The target is a type II toxin-antitoxin system RelE/ParE family toxin from Streptomyces.

Target sequence: MTMRIAYTPAADAELRGLTPERRKEFDRDMAVLARAPYGCGSSPVRGERDRRDATVANIAFITYLVSEAVLTVTVVKAVRLP

Starting binder sequence: QLKEKERVVGIMVLAEEGKIELYLLVEDEDGNWRLIPSAVIDNKLGSYKLEVKGNRLKVTLKSKDGKEITAEAEVKNPEANKKELERILKKQ

All structures and outcomes here were computed rather than measured, so every ranking is a prediction based on a modelled interface.

## Round 1: Pro37Trp and Ala80Met

With Pro37Trp and Ala80Met, the binder ranked lower than the starting design. Pro37, on the binder's third strand, had rested against target Pro9, and Ala80, on its helix, against target Ala69. The mutant could not be placed reliably on the target. Added bulk may have disrupted the fit, but neither mutation could be blamed individually.

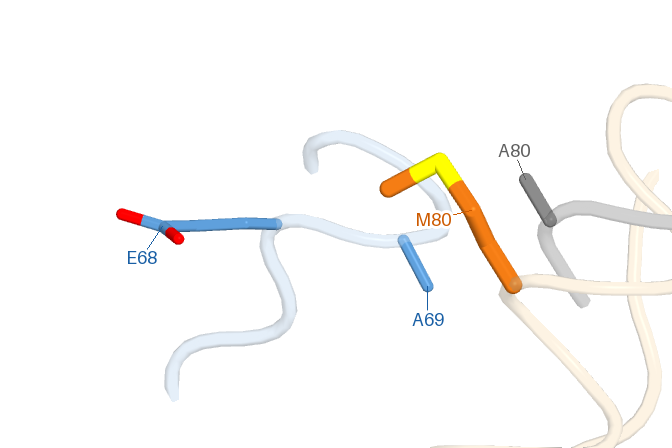
Ala80Met near target Glu68 and Ala69, with the old side chain in gray, the new one in orange and target residues in blue. Here and below, any dashes link polar atoms that lie close in one sampled model; the text counts only contacts that most of the models share.

## Round 2: Leu35Ile

Leu35Ile also ranked lower. Leu35, on the third strand, had lain against target Thr8, and with isoleucine the binding arrangement became uncertain. Isoleucine is the same size as leucine but branches closer to the backbone, so shape probably mattered here. The starting design remained the current lead.

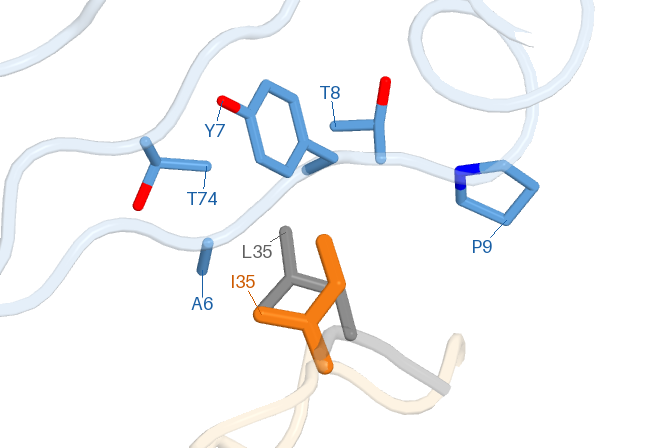
Leu35Ile with target Ala6, Tyr7, Thr8, Pro9 and Thr74.

## Round 3: Trp33Leu

Trp33Leu ranked far higher and became the current lead. On the third strand, tryptophan had contacted target Arg4 and Thr72. Leucine kept those contacts and added target Ala6, while binder Glu27 gained a salt bridge to Arg4. A smaller hydrophobic side chain probably let this strand settle more closely against the target.

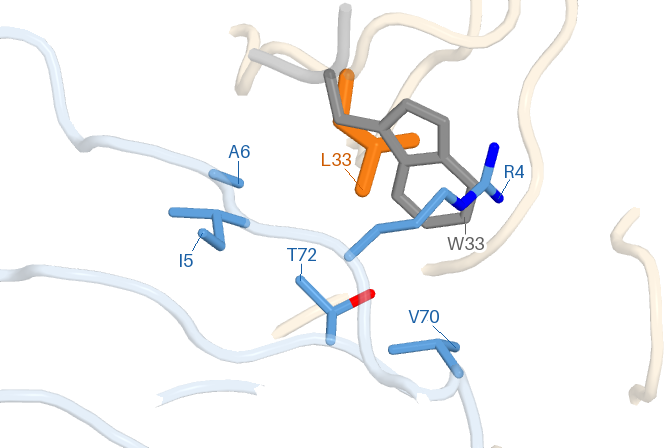
Trp33Leu with target Arg4, Ile5, Ala6, Val70 and Thr72.

## Round 4: Gly10Ser and Glu16Arg

Combining Gly10Ser and Glu16Arg, both on the first strand, put the design far below the current lead. Position 10 only grazed target Val70 before and after. Glu16 had formed a salt bridge with target Arg51, whereas arginine found no stable partner. Binder Leu25 also lost Val70, although binder Arg87 gained a salt bridge to target Asp50. Placing a positive charge near Arg51 was a plausible cause, but the serine may have contributed.

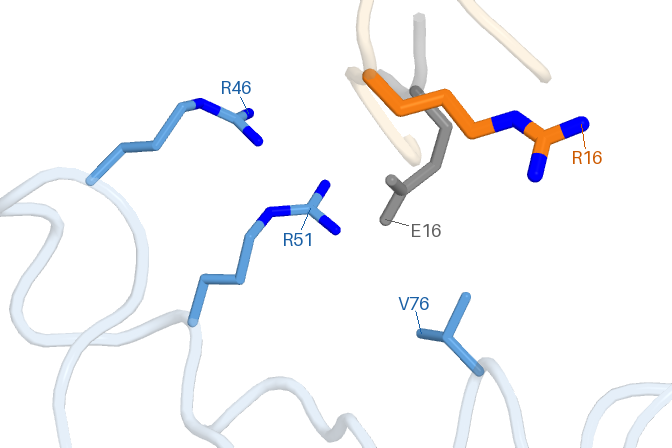
Glu16Arg with target Arg46, Arg51 and Val76.

## Round 5: Gly10Ser and Leu33Lys

Gly10Ser with Leu33Lys ranked far lower. Lysine lost leucine's contact with target Ala6 but hydrogen-bonded to target Thr72 and the Val70 backbone. Binder Asp30 and Asn32 gained hydrogen bonds to target Arg4, while the Glu27 salt bridge and the contacts of binder Ala15 and Ala80 disappeared. New hydrogen bonds thus did not guarantee a better ranking. Since Gly10Ser was present again, its effect could not be separated from the lysine's.

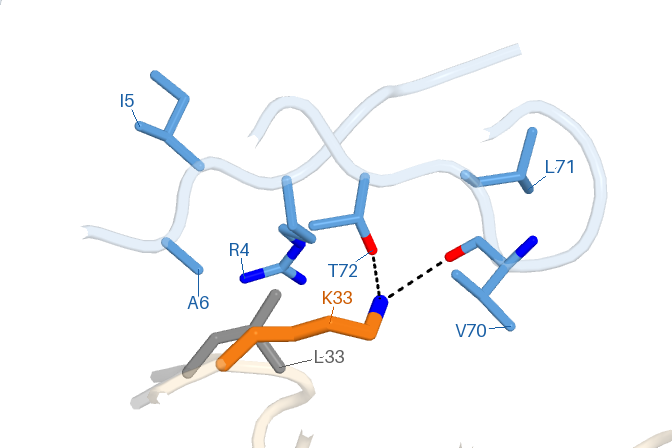
Leu33Lys with target Arg4, Ile5, Ala6, Val70, Leu71 and Thr72.

## Round 6: Gly31Thr and Glu84Gly

The design carrying Gly31Thr and Glu84Gly fell far down the ranking. Position 31, on the third strand, kept its backbone hydrogen bond to target Arg4. On the helix, Glu84 had hydrogen-bonded to target Ser67 and nestled against Ser67 and Ala69, whereas glycine only brushed Ala69. Binder Ala80 also lost its contact with Ala69. Glycine tends to destabilize helices, so this one may have become less well seated.

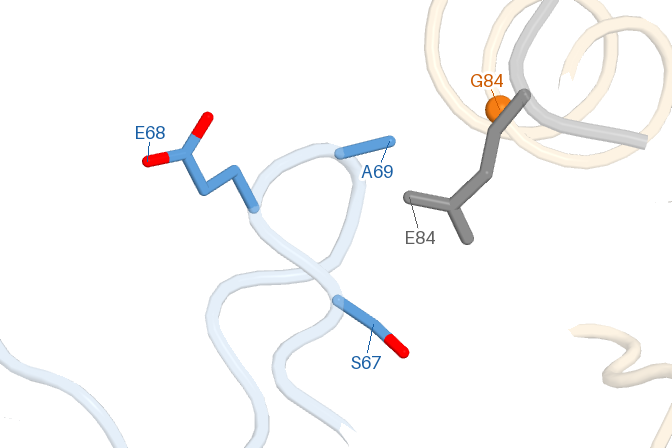
Glu84Gly with target Ser67, Glu68 and Ala69.

## Round 7: Leu25Gln and Glu84Leu

Leu25Gln and Glu84Leu together ranked far lower. Leu25, on the second strand, had covered target Val70 and Thr72, and Glu84 had bonded to target Ser67. No dependable arrangement emerged for the mutant. The pair made a hydrophobic contact residue polar and removed a hydrogen-bonding group, and either could have been costly.

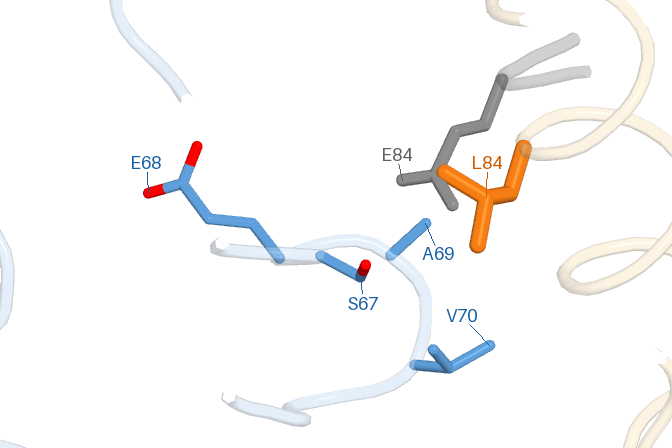
Glu84Leu with target Ser67, Glu68, Ala69 and Val70.

## Round 8: Met12Phe and Ala15Ser

A lower ranking followed Met12Phe and Ala15Ser, both on the first strand. Methionine had just reached target Thr74, while phenylalanine pressed against Ser67, Val70 and Thr74. Position 15 lost its backbone hydrogen bond to target Arg51 and only skimmed Arg46 and Arg51. With a gain at one site and a loss at the other, the contacts gave no clear explanation.

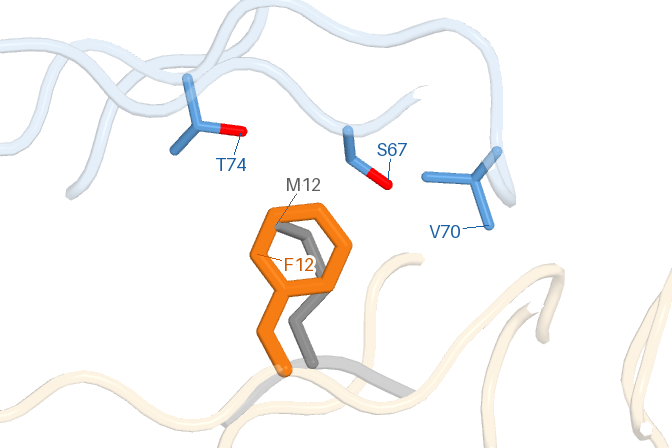
Met12Phe with target Ser67, Val70 and Thr74.

## Round 9: Ala15Phe and Leu25Gln

Ala15Phe paired with Leu25Gln ranked below the current lead. Position 15 again lost its hydrogen bond to target Arg51. Glutamine made only faint contact with target Val70, Thr72 and Thr74, although binder Met12 moved against Thr74. A polar amide probably suited the methyl groups of this patch less well than leucine, but it was never tested alone.

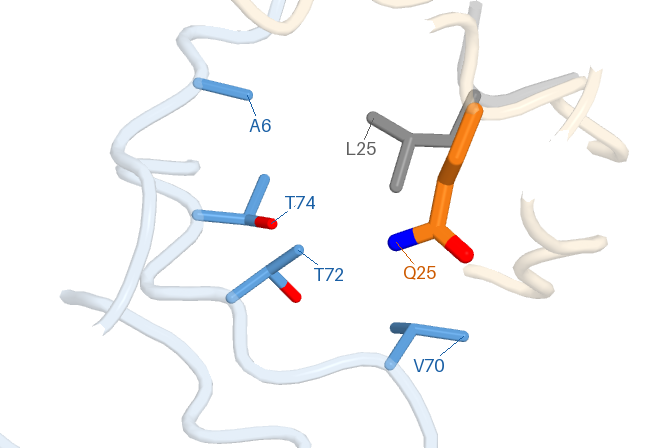
Leu25Gln with target Ala6, Val70, Thr72 and Thr74.

## Round 10: Ala80Gly and Glu84Thr

With Ala80Gly and Glu84Thr, the ranking was far lower. Both helix positions retained only a light touch on target Ala69, and the hydrogen bond to target Ser67 was gone. Binder Asn77 bonded to the Ala69 backbone and binder Arg87 paired with target Asp50, without making up the difference. Both new residues favor helices less than those they replaced, which may have mattered.

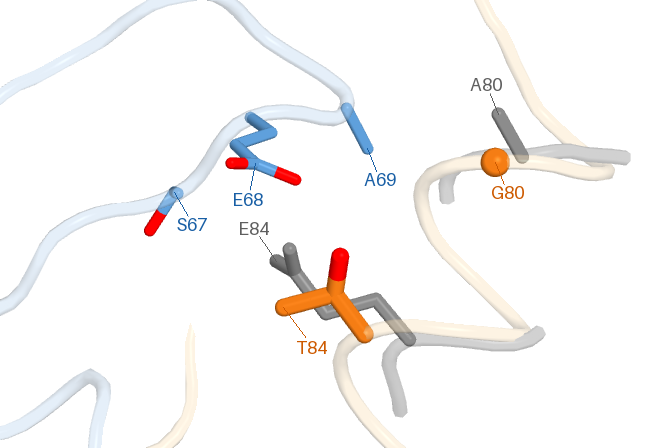
Glu84Thr and Ala80Gly with target Ser67, Glu68 and Ala69.

## Round 11: Tyr23His and Leu33Trp

Tyr23His with the reversion Leu33Trp ranked far lower. On the second strand, Tyr23 had lightly touched target Thr8 and Pro9, and histidine held no lasting contact. Tryptophan reached target Val70 but gave up Ala6. This agreed with round 3, where leucine alone had outranked tryptophan, though the histidine may have added to the drop.

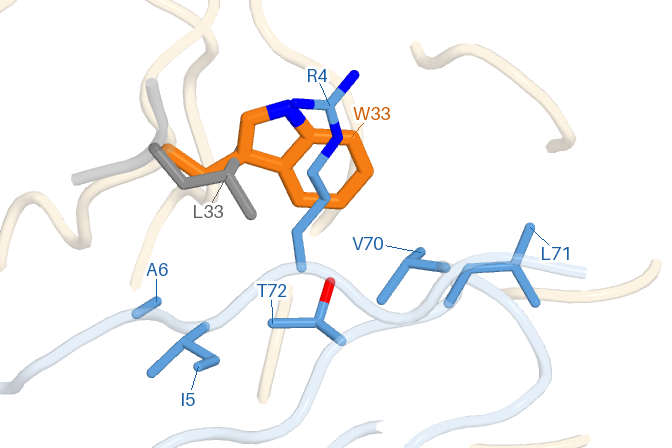
Leu33Trp with target Arg4, Ile5, Ala6, Val70, Leu71 and Thr72.

## Round 12: Ala80Lys

Ala80Lys ranked about level with the current lead and was not kept. Lysine lay against target Ala69 as alanine had. This helix position could therefore accept a long, flexible side chain, perhaps because its charged tip could point into solvent.

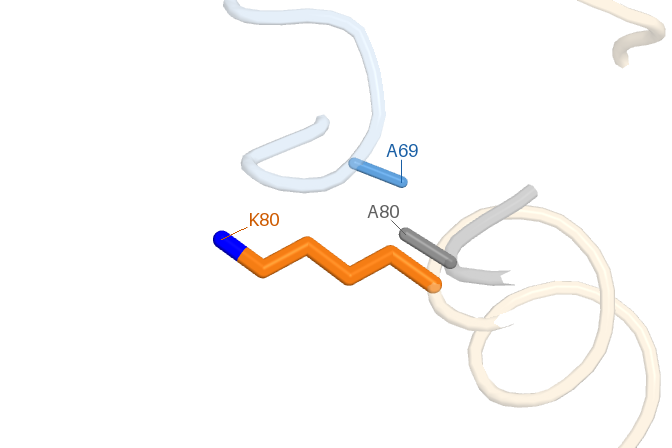
Ala80Lys beside target Ala69.

## Round 13: Leu35Met and Glu84Leu

Leu35Met and Glu84Leu left the design ranked far lower. The old residues had contacted target Thr8 and target Ser67 and Ala69, respectively, but the new complex was too uncertain to interpret. Both designs containing Glu84Leu behaved this way, which cast suspicion on it. However, round 2 had shown that a change at position 35 alone could do the same.

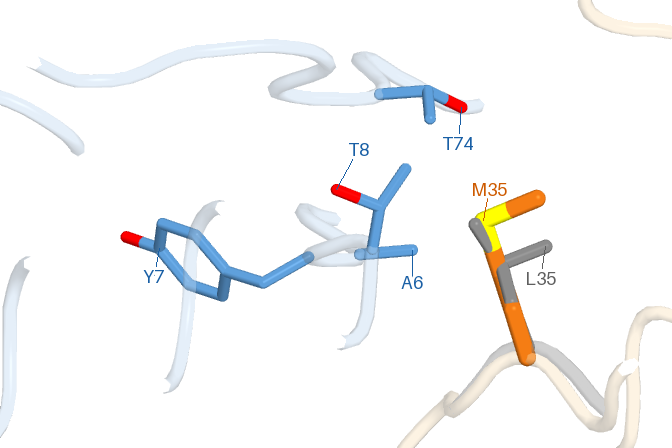
Leu35Met with target Ala6, Tyr7, Thr8 and Thr74.

## Round 14: Ala15Gln and Ala80Trp

The pair Ala15Gln and Ala80Trp ranked far below the current lead. Glutamine preserved the backbone hydrogen bond to target Arg51, and tryptophan kept target Ala69 while adding Glu68. The contacts did not account for the drop, though a rigid ring may have been harder to accommodate at position 80 than lysine.

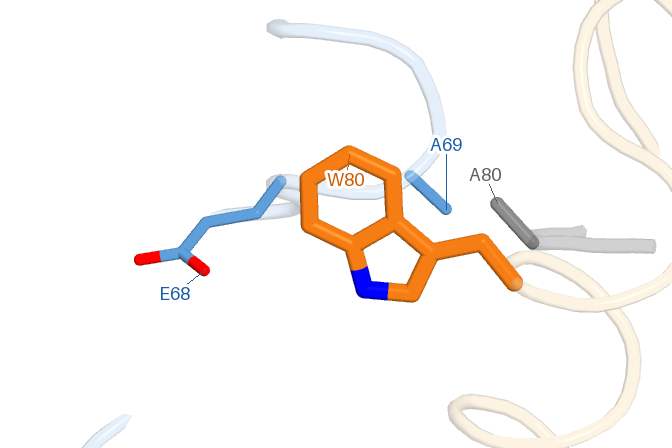
Ala80Trp with target Glu68 and Ala69.

## Round 15: Asn81Leu and Glu84Asn

Asn81Leu with Glu84Asn left the ranking essentially unchanged, and neither was kept. Leucine turned a glancing helix contact into a firm one with target Ala69. Asn84 lost the hydrogen bond to target Ser67 and only brushed Ala69. Glu84 was therefore replaceable in this setting, possibly because the leucine compensated.

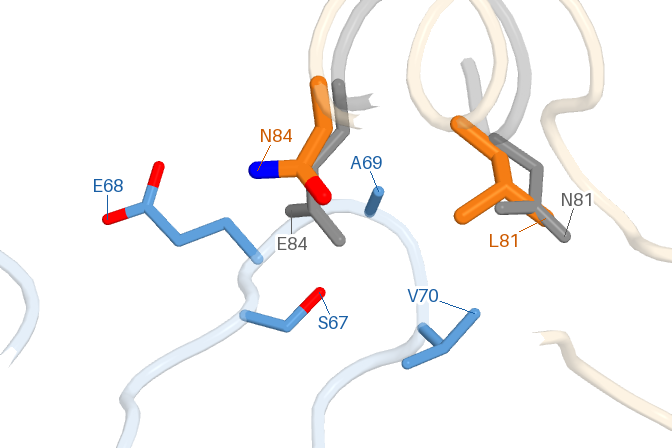
Glu84Asn and Asn81Leu with target Ser67, Glu68, Ala69 and Val70.

## Round 16: Val9Ile and Leu35Ala

Val9Ile and Leu35Ala ranked higher, and both passed into the current lead. Position 9, on the first strand, remained at the fringe, with isoleucine grazing target Arg4 as well as Val70. Ala35 kept the contact with target Thr8 and added a backbone-to-backbone hydrogen bond with target Tyr7.

Elsewhere, binder Met12 engaged target Thr74, Leu14 reached target Arg51 and Arg87 paired with target Asp50, while Leu33 lost target Thr72. A small side chain at position 35 may have let the strands approach closely enough to pair, although the two mutations were not tested separately.

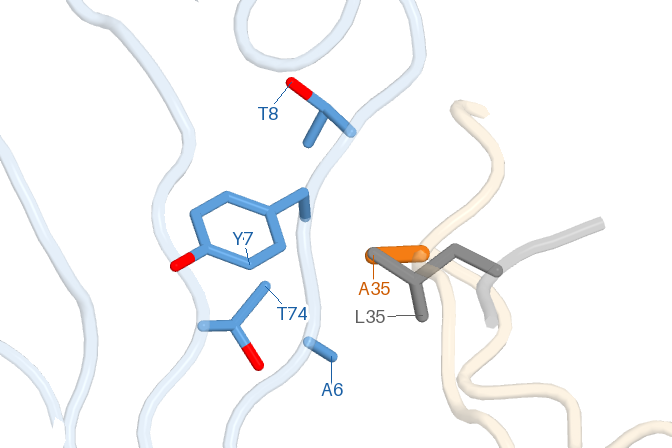
Leu35Ala with target Ala6, Tyr7, Thr8 and Thr74.

## Round 17: Glu17Lys

Glu17Lys ranked much the same as the current lead and was not carried forward. Glu17, in a binder loop, had formed a salt bridge with target Arg46, while lysine had no persistent partner. That bridge apparently contributed little, as is common for charge pairs on flexible, exposed loops.

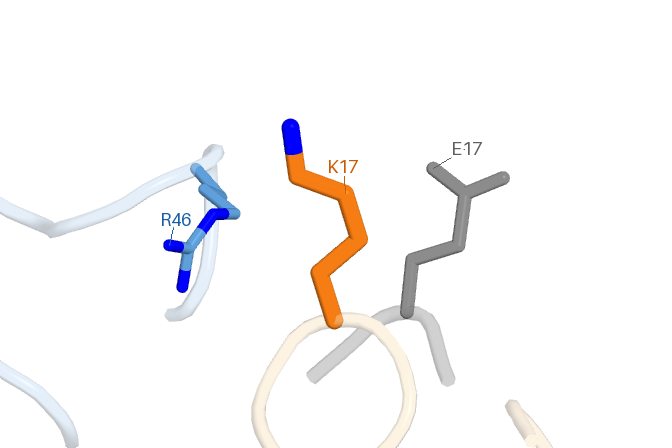
Glu17Lys near target Arg46.

## Round 18: Ala15Val and Glu27Asp

Ala15Val and Glu27Asp raised the design to a higher rank, making it the current lead. Valine lost the backbone hydrogen bond to target Arg51, showing that this bond was dispensable here. On the second strand, the shorter aspartate preserved the salt bridge to target Arg4.

Binder Ile9, Met12 and Leu33 gained contacts with target Val70, Leu65 and Thr72, respectively. Binder Leu14 lost Arg51, and binder Lys76 no longer sat near the like-charged Arg4. The benefit may have come from a small reseating of the sheet, with neither mutation shown to be responsible alone.

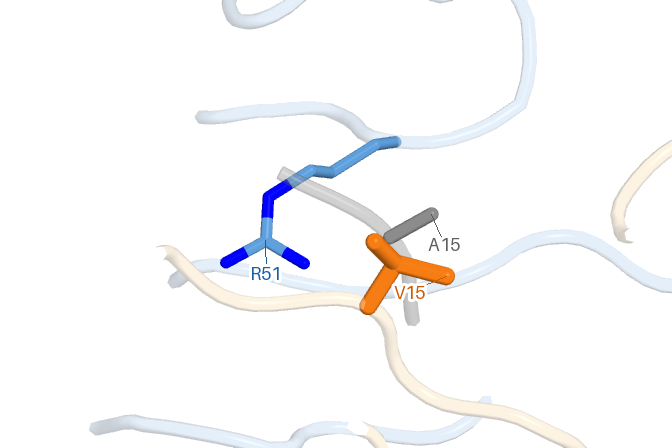
Ala15Val near target Arg51.

## Round 19: Met12Leu and Asn77Lys

Met12Leu with Asn77Lys ranked on a par with the current lead, so neither was adopted. Leucine kept target Thr74 but lost Leu65, while binder Leu14 regained target Arg51. Loop position 77 stayed at the edge of target Ala69. These small exchanges appeared to balance.

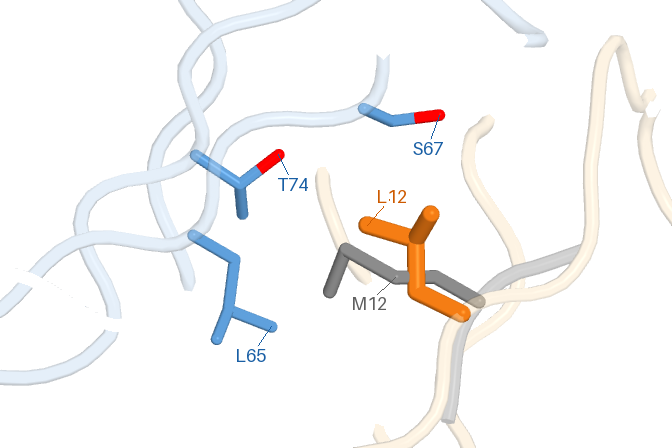
Met12Leu with target Leu65, Ser67 and Thr74.

## What the predictions favor

The best design overall came from round 18. It carried Val9Ile, Ala15Val, Glu27Asp, Trp33Leu and Leu35Ala, ranked far higher than the start, and had a confidently predicted interface.

Final binder sequence: QLKEKERVIGIMVLVEEGKIELYLLVDDEDGNLRAIPSAVIDNKLGSYKLEVKGNRLKVTLKSKDGKEITAEAEVKNPEANKKELERILKKQ

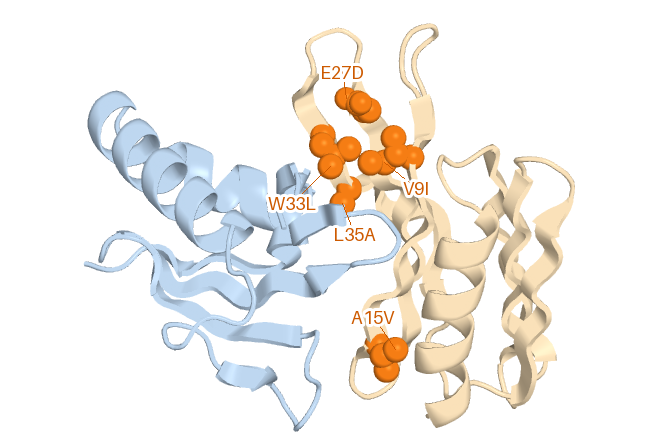
The final complex, with the target in pale blue, the binder in pale orange and side chains that differ from the start as orange spheres.

The predictions favor compact side chains along the target strand running from Arg4 to Tyr7. The clearest evidence was for leucine at binder position 33, against target Arg4, Ile5, Ala6 and Thr72. Alanine at 35 accompanied backbone pairing with target Tyr7, while binder Tyr23 and Pro37 covered target Thr8 and Pro9. Hydrophobic residues at binder positions 9, 12, 14 and 25 covered target Leu65, Val70, Thr72, Thr74 and Val76.

Around this core, the favored design placed acids at 16 and 27 opposite target Arg51 and Arg4. Its helix met the target's Ser67 to Ala69 segment through Ala80 and the hydrogen-bonding Glu84, although lysine at 80 was tolerated, as was asparagine at 84 alongside Leu81. Binder Arg87 paired with target Asp50, but that bridge also appeared in designs that ranked far lower.

The predictions argue most directly against tryptophan at 33 and isoleucine at 35. On the weaker evidence of paired mutations, they also disfavor serine at 10, arginine at 16, glutamine at 25, lysine at 33, glycine or tryptophan at 80, and glycine, threonine or leucine at 84.